The binder covers a stretch of 3-dehydroquinate synthase, from an unclassified Prevotella, where an exposed strand runs beside a group of helices. The target sequence may be just one domain of the enzyme. All structures and changes in binding here come from computer modelling, with nothing measured at the bench.

Target: MVDASVGGKTGFNFNGLKNEIGVFHNANSVILDTVFLKTLDRANLCSGYAEMLKHGLISDEKHWTELVSFDLTDPDLDALSRMLADSVKVKQRVVTKDPFETGIRKALNFGHTIGHALEAFSLKNASRDEAWPLLHGYAVAYGLVCELYLSTVKMHFPTERMRQTVHFILENYDRPSFVCDDYDELIALMHHDKKNTGSKINFTLLSGIGKIHINQTATDEEIKEALDFLREG

Starting binder: QVEFDEVEARMEIEEDDDGTELIVFIEIEQNGEIQEYIVTIYDDKIIIIDGKTNEEIKNSEIDDDILLLILTLVMLALDIFN

Each round mutates the baseline, the best binder so far, which is initially the starting sequence. Mutations are always in the binder, and the residues it touches belong to the target.

## Round 1

Q: Binder E15 forms a salt bridge with target R105. In the binder's helix, L68 touches target L40, L45 and L77, L71 touches L80, S81 and L84, and V74 touches L84. What do E15I, L68I, L71R and V74F do?

A: Predicted affinity falls sharply, and the model cannot place the binder reliably. Putting charge against target leucines is a plausible cause, though no mutation is tested alone.

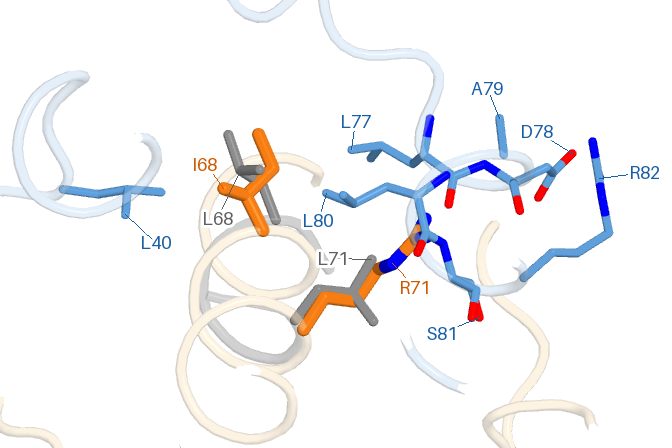
L68I and L71R overlaid on the baseline pose near target L40, L77 and L80, with old side chains gray, new ones orange and target residues blue. These views use one predicted model apiece and draw its polar contacts as dashes; a bond that most other predictions lack is treated as absent in the text.

## Round 2

Q: Binder M75 lies against target G48, Y49, M52, L80 and L84, next to L71's site, while loop residue N54 has no lasting partner. How do N54V, L71N and M75I fare?

A: Again predicted affinity falls steeply, leaving no trustworthy pose. Polar asparagine and shorter, branched isoleucine may fit this greasy surface poorly.

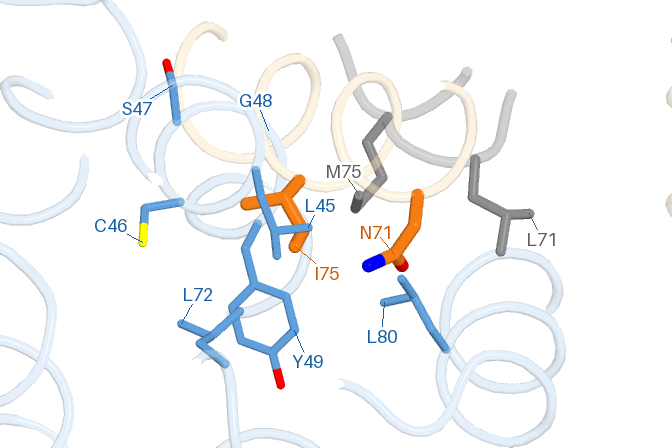
M75I and L71N overlaid on the baseline pose near target G48, Y49 and L80.

## Round 3

Q: On the binder's first strand, E6 touches target F36, E8 touches T34, and R10 touches L32 and D33. What follows from E6S, E8K and R10K?

A: Predicted affinity holds about level, and the baseline stays. S6 loses contact, K8 grazes target L32 and T34, and K10 meets I31. The strand shifts to new backbone partners, which may compensate for those lost.

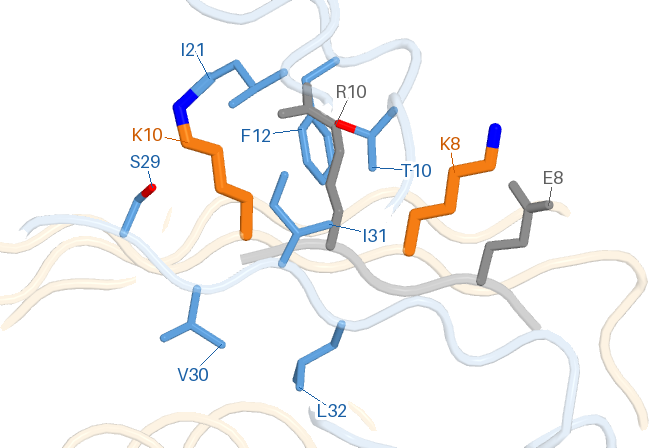
R10K and E8K near target V30, I31 and L32.

## Round 4

Q: Binder I46, on the fourth strand, rests on target L84 and A85, L71 adjoins it on the target surface, and helix residue F81 touches K91. What about I46L, L71R and F81M?

A: The result is a large fall in predicted affinity. L46 and R71 keep the old partners, R71 adds a hydrogen bond to target S81, and M81 only brushes R105. That bond may not repay the cost of burying a charge.

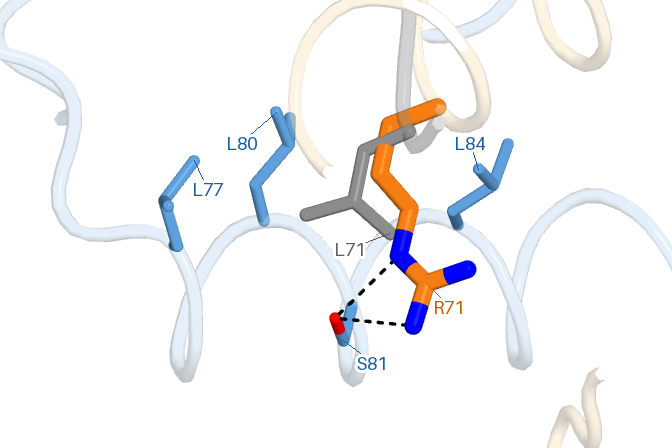
L71R among target L77, L80, S81 and L84.

## Round 5

Q: Binder R10 meets target L32 and D33, I13 meets I31, second-strand T20 meets Q92, and V74 meets L84. What happens with R10E, I13L, T20V and V74A?

A: Predicted affinity barely moves, so the baseline stands. The strand shifts, E10 reaches target I31 and V20 adds V95, while L13 and A74 make only faint contact. Gains and losses may cancel.

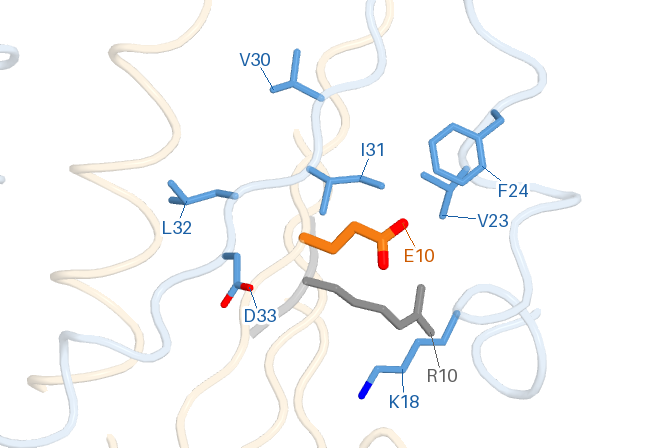
R10E near target V30, I31, L32 and D33.

## Round 6

Q: Binder E6 and V7 touch target F36 and L37, and third-strand I41 touches A85 and V88. Do E6I, V7Y and I41Y change anything?

A: Predicted affinity is about the same, and none is kept. I6 meets target T34 and L37, Y7 skims T34, and Y41 extends to K89 and Q92. There seems to be room for a ring at 41, without evident benefit.

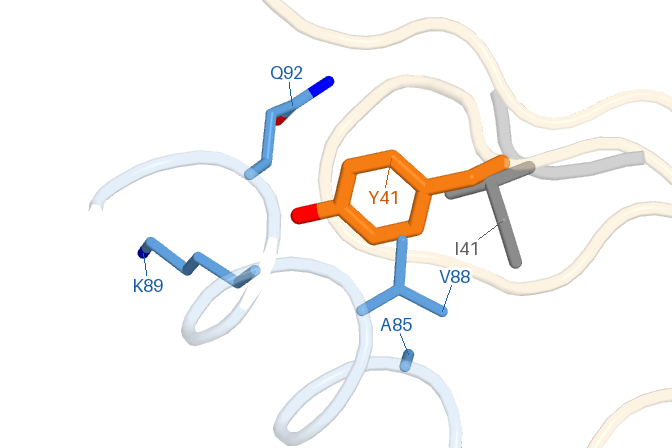
I41Y beside target A85, V88, K89 and Q92.

## Round 7

Q: In the binder's helix, L67 touches target L77, L76 covers S47 and G48, and I80 grazes D33, while strand residue E6 touches F36. How do E6L, L67N, L76K and I80V turn out?

A: Predicted affinity falls a long way. K76 leaves its site and only brushes target D33, N67 stays by L77, V80 meets V30, and L6 skims V35. Trading helix leucines for polar residues probably weakens hydrophobic packing.

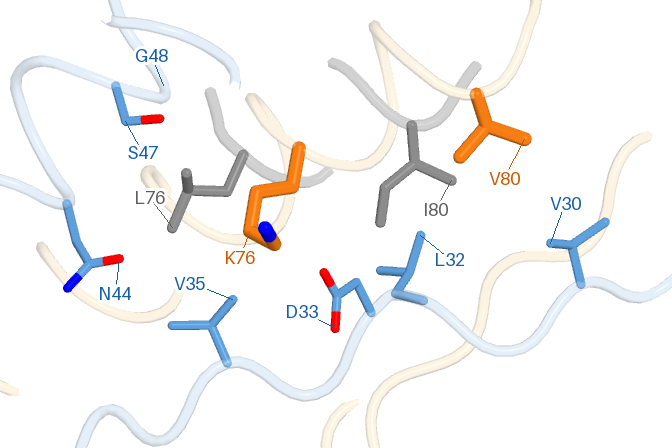
L76K and I80V near target V30, D33, S47 and G48.

## Round 8

Q: Binder Q1 touches target T39, E15 pairs with R105, K45 grazes A85, and I46 rests on L84 and A85. What comes of Q1Y, E15F, K45M and I46F?

A: Predicted affinity falls. Y1 adds target D41, F15 moves to Q92 and V95, M45 loses contact, and F46 meets S81 and L84. The lost salt bridge may matter, as may a shift bringing binder D44 near the like-charged target D86.

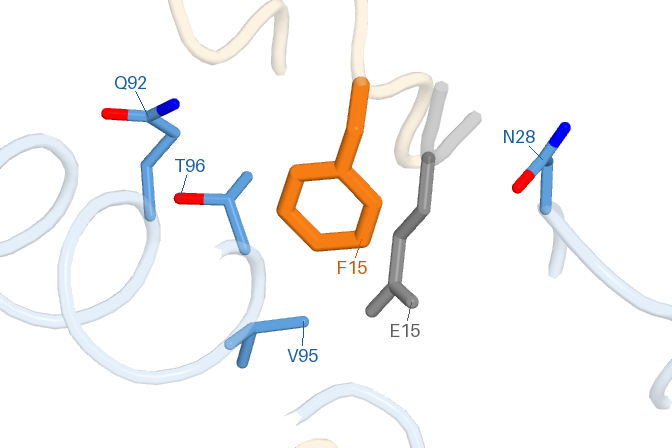
E15F near target Q92, V95 and T96, with the old binder overlaid on the new pose.

## Round 9

Q: Binder I41 touches target A85 and V88, loop residue N59 grazes D78 and S81, helix residue L69 touches L40, and terminal N82 hydrogen-bonds to E51, K54 and H112. What do I41V, N59L, L69M and N82S bring?

A: Predicted affinity rises, and all four enter the baseline. V41 adds target K89, L59 skims S81, M69 keeps L40, and S82 gives up the hydrogen bonds. The pose shifts, bringing binder T20 to target T96 and binder L22 to target K91. This reseating may explain the gain, but no single mutation can be credited.

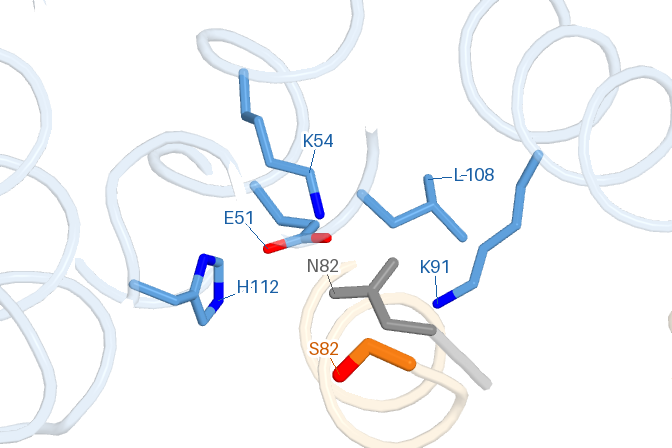
N82S near target E51, K54, K91 and H112.

## Round 10

Q: In this baseline, binder strand residue I49 touches target F12 and F14, L71 still meets L80, S81 and L84, and helix residue L78 meets H55, S87 and V88. What is the effect of I49R, L71F and L78E?

A: Predicted affinity falls heavily. R49 loses contact, F71 trades target L84 for L77, and E78 forms a salt bridge with K91 but leaves H55 and S87. The ion pair probably cannot replace the lost packing.

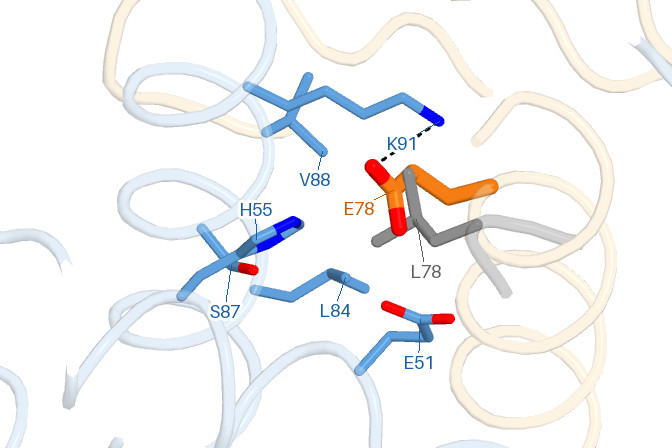
L78E near target H55, S87, V88 and K91.

## Round 11

Q: Binder strand residue Y42 touches target F12, I46 touches S81, L84 and A85, and E8 and D16 have no regular partners. How do E8D, D16E, Y42A and I46W perform?

A: Down goes predicted affinity. W46 keeps its partners and hydrogen-bonds to the backbone of target S81, D8 and E16 make glancing contacts, and A42 loses F12. That loss, or tryptophan's bulk, could be responsible.

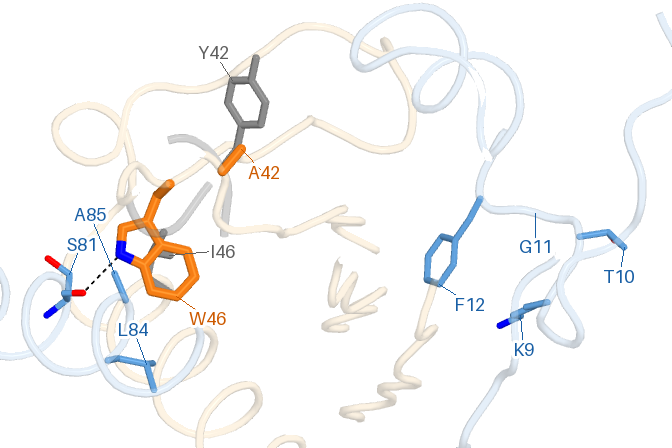
I46W and Y42A near target F12, S81, L84 and A85.

## Round 12

Q: Binder E14 has no lasting partner, second-strand F25 grazes target V2, and N54 now touches F14. What do E14M, F25Y and N54H do?

A: Predicted affinity is essentially unchanged, as is the baseline. M14 reaches target I21, F24 and A27, Y25 skims I21, and H54 keeps F14. Extra contact here seems to add little.

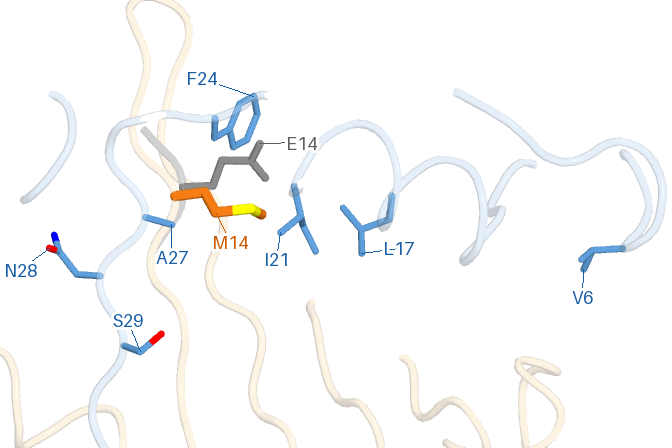
E14M near target I21, F24 and A27.

## Round 13

Q: Binder D79, late in the helix, hydrogen-bonds to target H112 and H136 but sits close to the like-charged E51. L71 and L78 lie against target L84 and V88 respectively, and strand residue E21 grazes Q92. What about E21H, L71V, L78R and D79S?

A: A steep fall in predicted affinity follows. V71 retains only target L80, S79 only E51, and H21 nothing steady. R78 hydrogen-bonds to H55 and the S87 backbone, but this probably cannot offset the thinner packing along the helix.

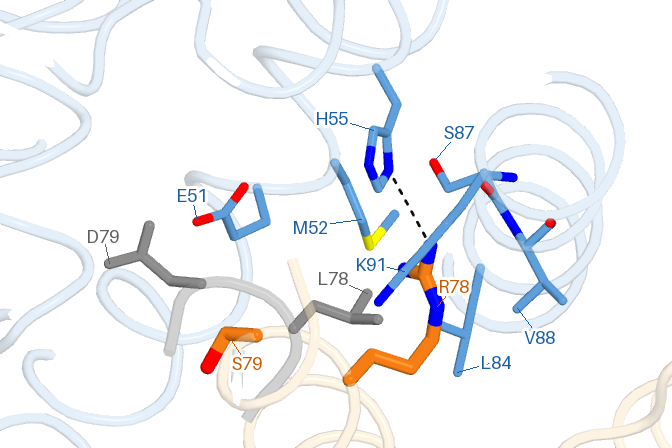
L78R and D79S near target E51, H55, S87 and V88.

## Round 14

Q: Binder E8 has no regular partner, L71 covers target L80, S81 and L84, and L78 covers H55, S87 and V88. Where do E8W, L71H and L78W lead?

A: Predicted affinity falls markedly. W8 meets target D33, H71 hydrogen-bonds to S81 but loses L84, and W78 hydrogen-bonds to S87. The rings may displace the binder, whose T20 loses target V95 and T96.

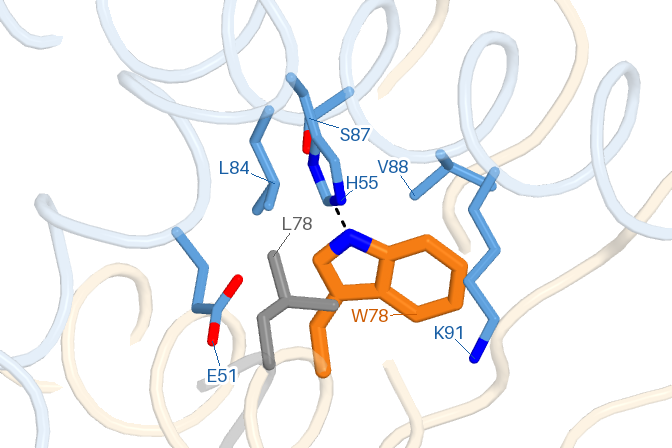
L78W near target H55, S87, V88 and K91.

## Round 15

Q: Binder E12 touches target S29, D16 is unpartnered, L68 meets L40, L45 and L77, and L71 meets L80, S81 and L84. How do E12I, D16H, L68F and L71F fare?

A: The fall in predicted affinity is large. I12 meets target V30 and I31, H16 stays free, F68 swaps L45 for P75, and F71 again swaps L84 for L77. Both rings are hydrophobic, so shape is the likelier problem.

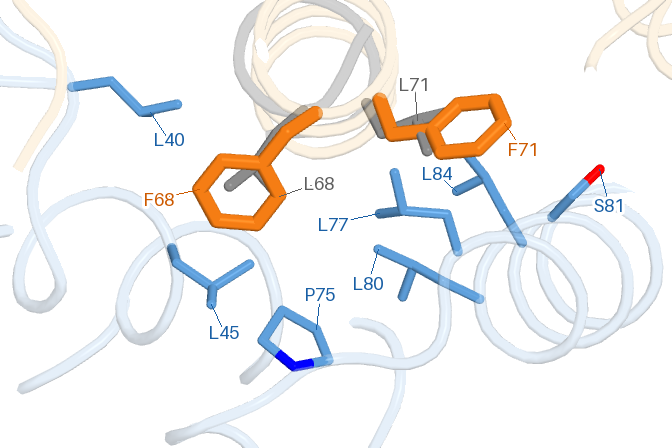
L68F and L71F near target L40, P75, L77 and L80.

## Round 16

Q: Binder E14 is unpartnered, strand residue I38 touches target F14, L71 lies on L80, S81 and L84, and helix residue L73 grazes L37. What results from E14A, I38A, L71K and L73Q?

A: Predicted affinity falls, though less steeply. A14 stays free, A38 keeps target F14, and Q73 meets T34. K71 keeps leucine's partners and hydrogen-bonds to S81 and the L77 backbone. Its carbon chain may partly mimic leucine, with the charge still a cost.

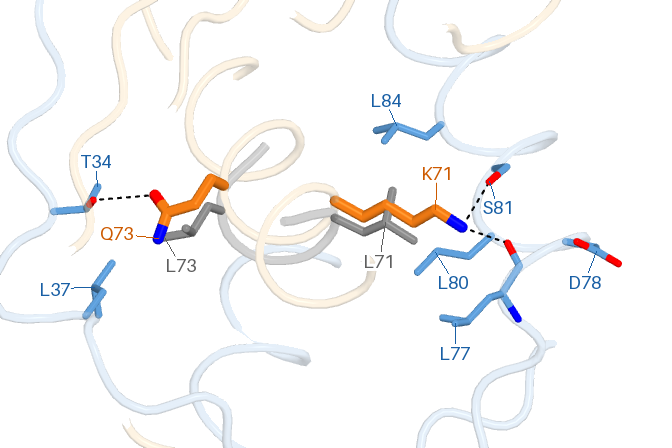
L71K and L73Q near target T34, L77, S81 and L84.

## Round 17

Q: Binder T20 touches target V95 and hydrogen-bonds to Q92 and T96, D79 bonds to H112 and H136 beside the acidic E51, and helix residue I80 has no lasting partner. What do T20V, D79L and I80A do?

A: Predicted affinity rises, and all three are kept. V20 retains target V95 and a backbone bond to T96, A80 brushes V30 and L32, and L79 nestles against E51, H136 and G137. Removing charge repulsion while filling the site is a likely reason, though D79L is never tested alone.

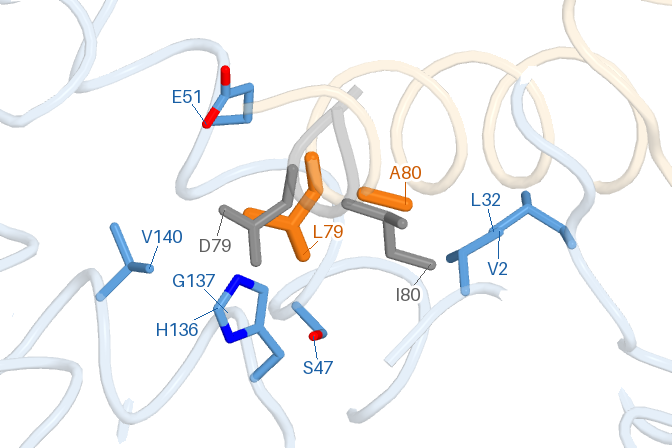
D79L and I80A near target L32, E51, H136 and G137.

## What the target wants

The best design overall combines the mutations of rounds 9 and 17, and has a confidently modelled interface and higher predicted affinity than the start: QVEFDEVEARMEIEEDDDGVELIVFIEIEQNGEIQEYIVTVYDDKIIIIDGKTNEEIKLSEIDDDILLMILTLVMLALLAFS

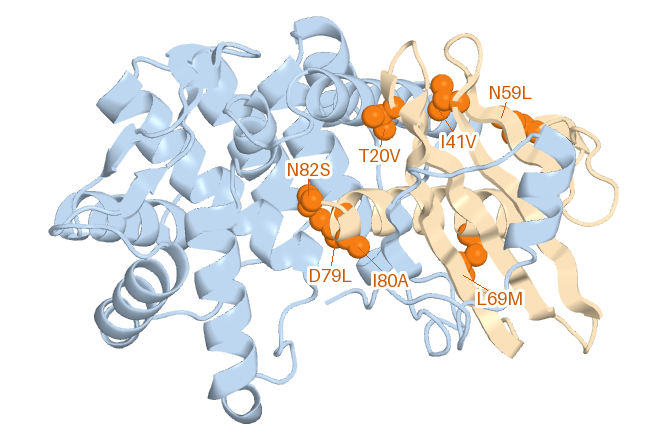
The whole final complex, with the target pale blue, the binder pale orange and side chains that differ from the start as orange spheres.

The predictions favor a hydrophobic binder helix, with L68 on target L40 and L77, L71 on L80 and L84, M75 by Y49 and M52, L76 over S47 and G48, and L78 by H55 and V88. Every variant replacing L71 loses predicted affinity, whether the substitute is charged, polar, aromatic or smaller, although other mutations always come with it. Near target E51, the best design carries leucine at 79 in place of an acid.

Binder V20, L22, V41 and I46 cover the target helix from S81 to V95 with aliphatic side chains, while binder D44 pairs with target K89. The first strand binds largely through its backbone, along target N28 to T34, and tolerates varied side chains at 6, 8 and 10.

The predictions disfavor charges or bulky rings in place of the helix's contacting leucines, and rings at 46, even where these bring a new hydrogen bond or salt bridge.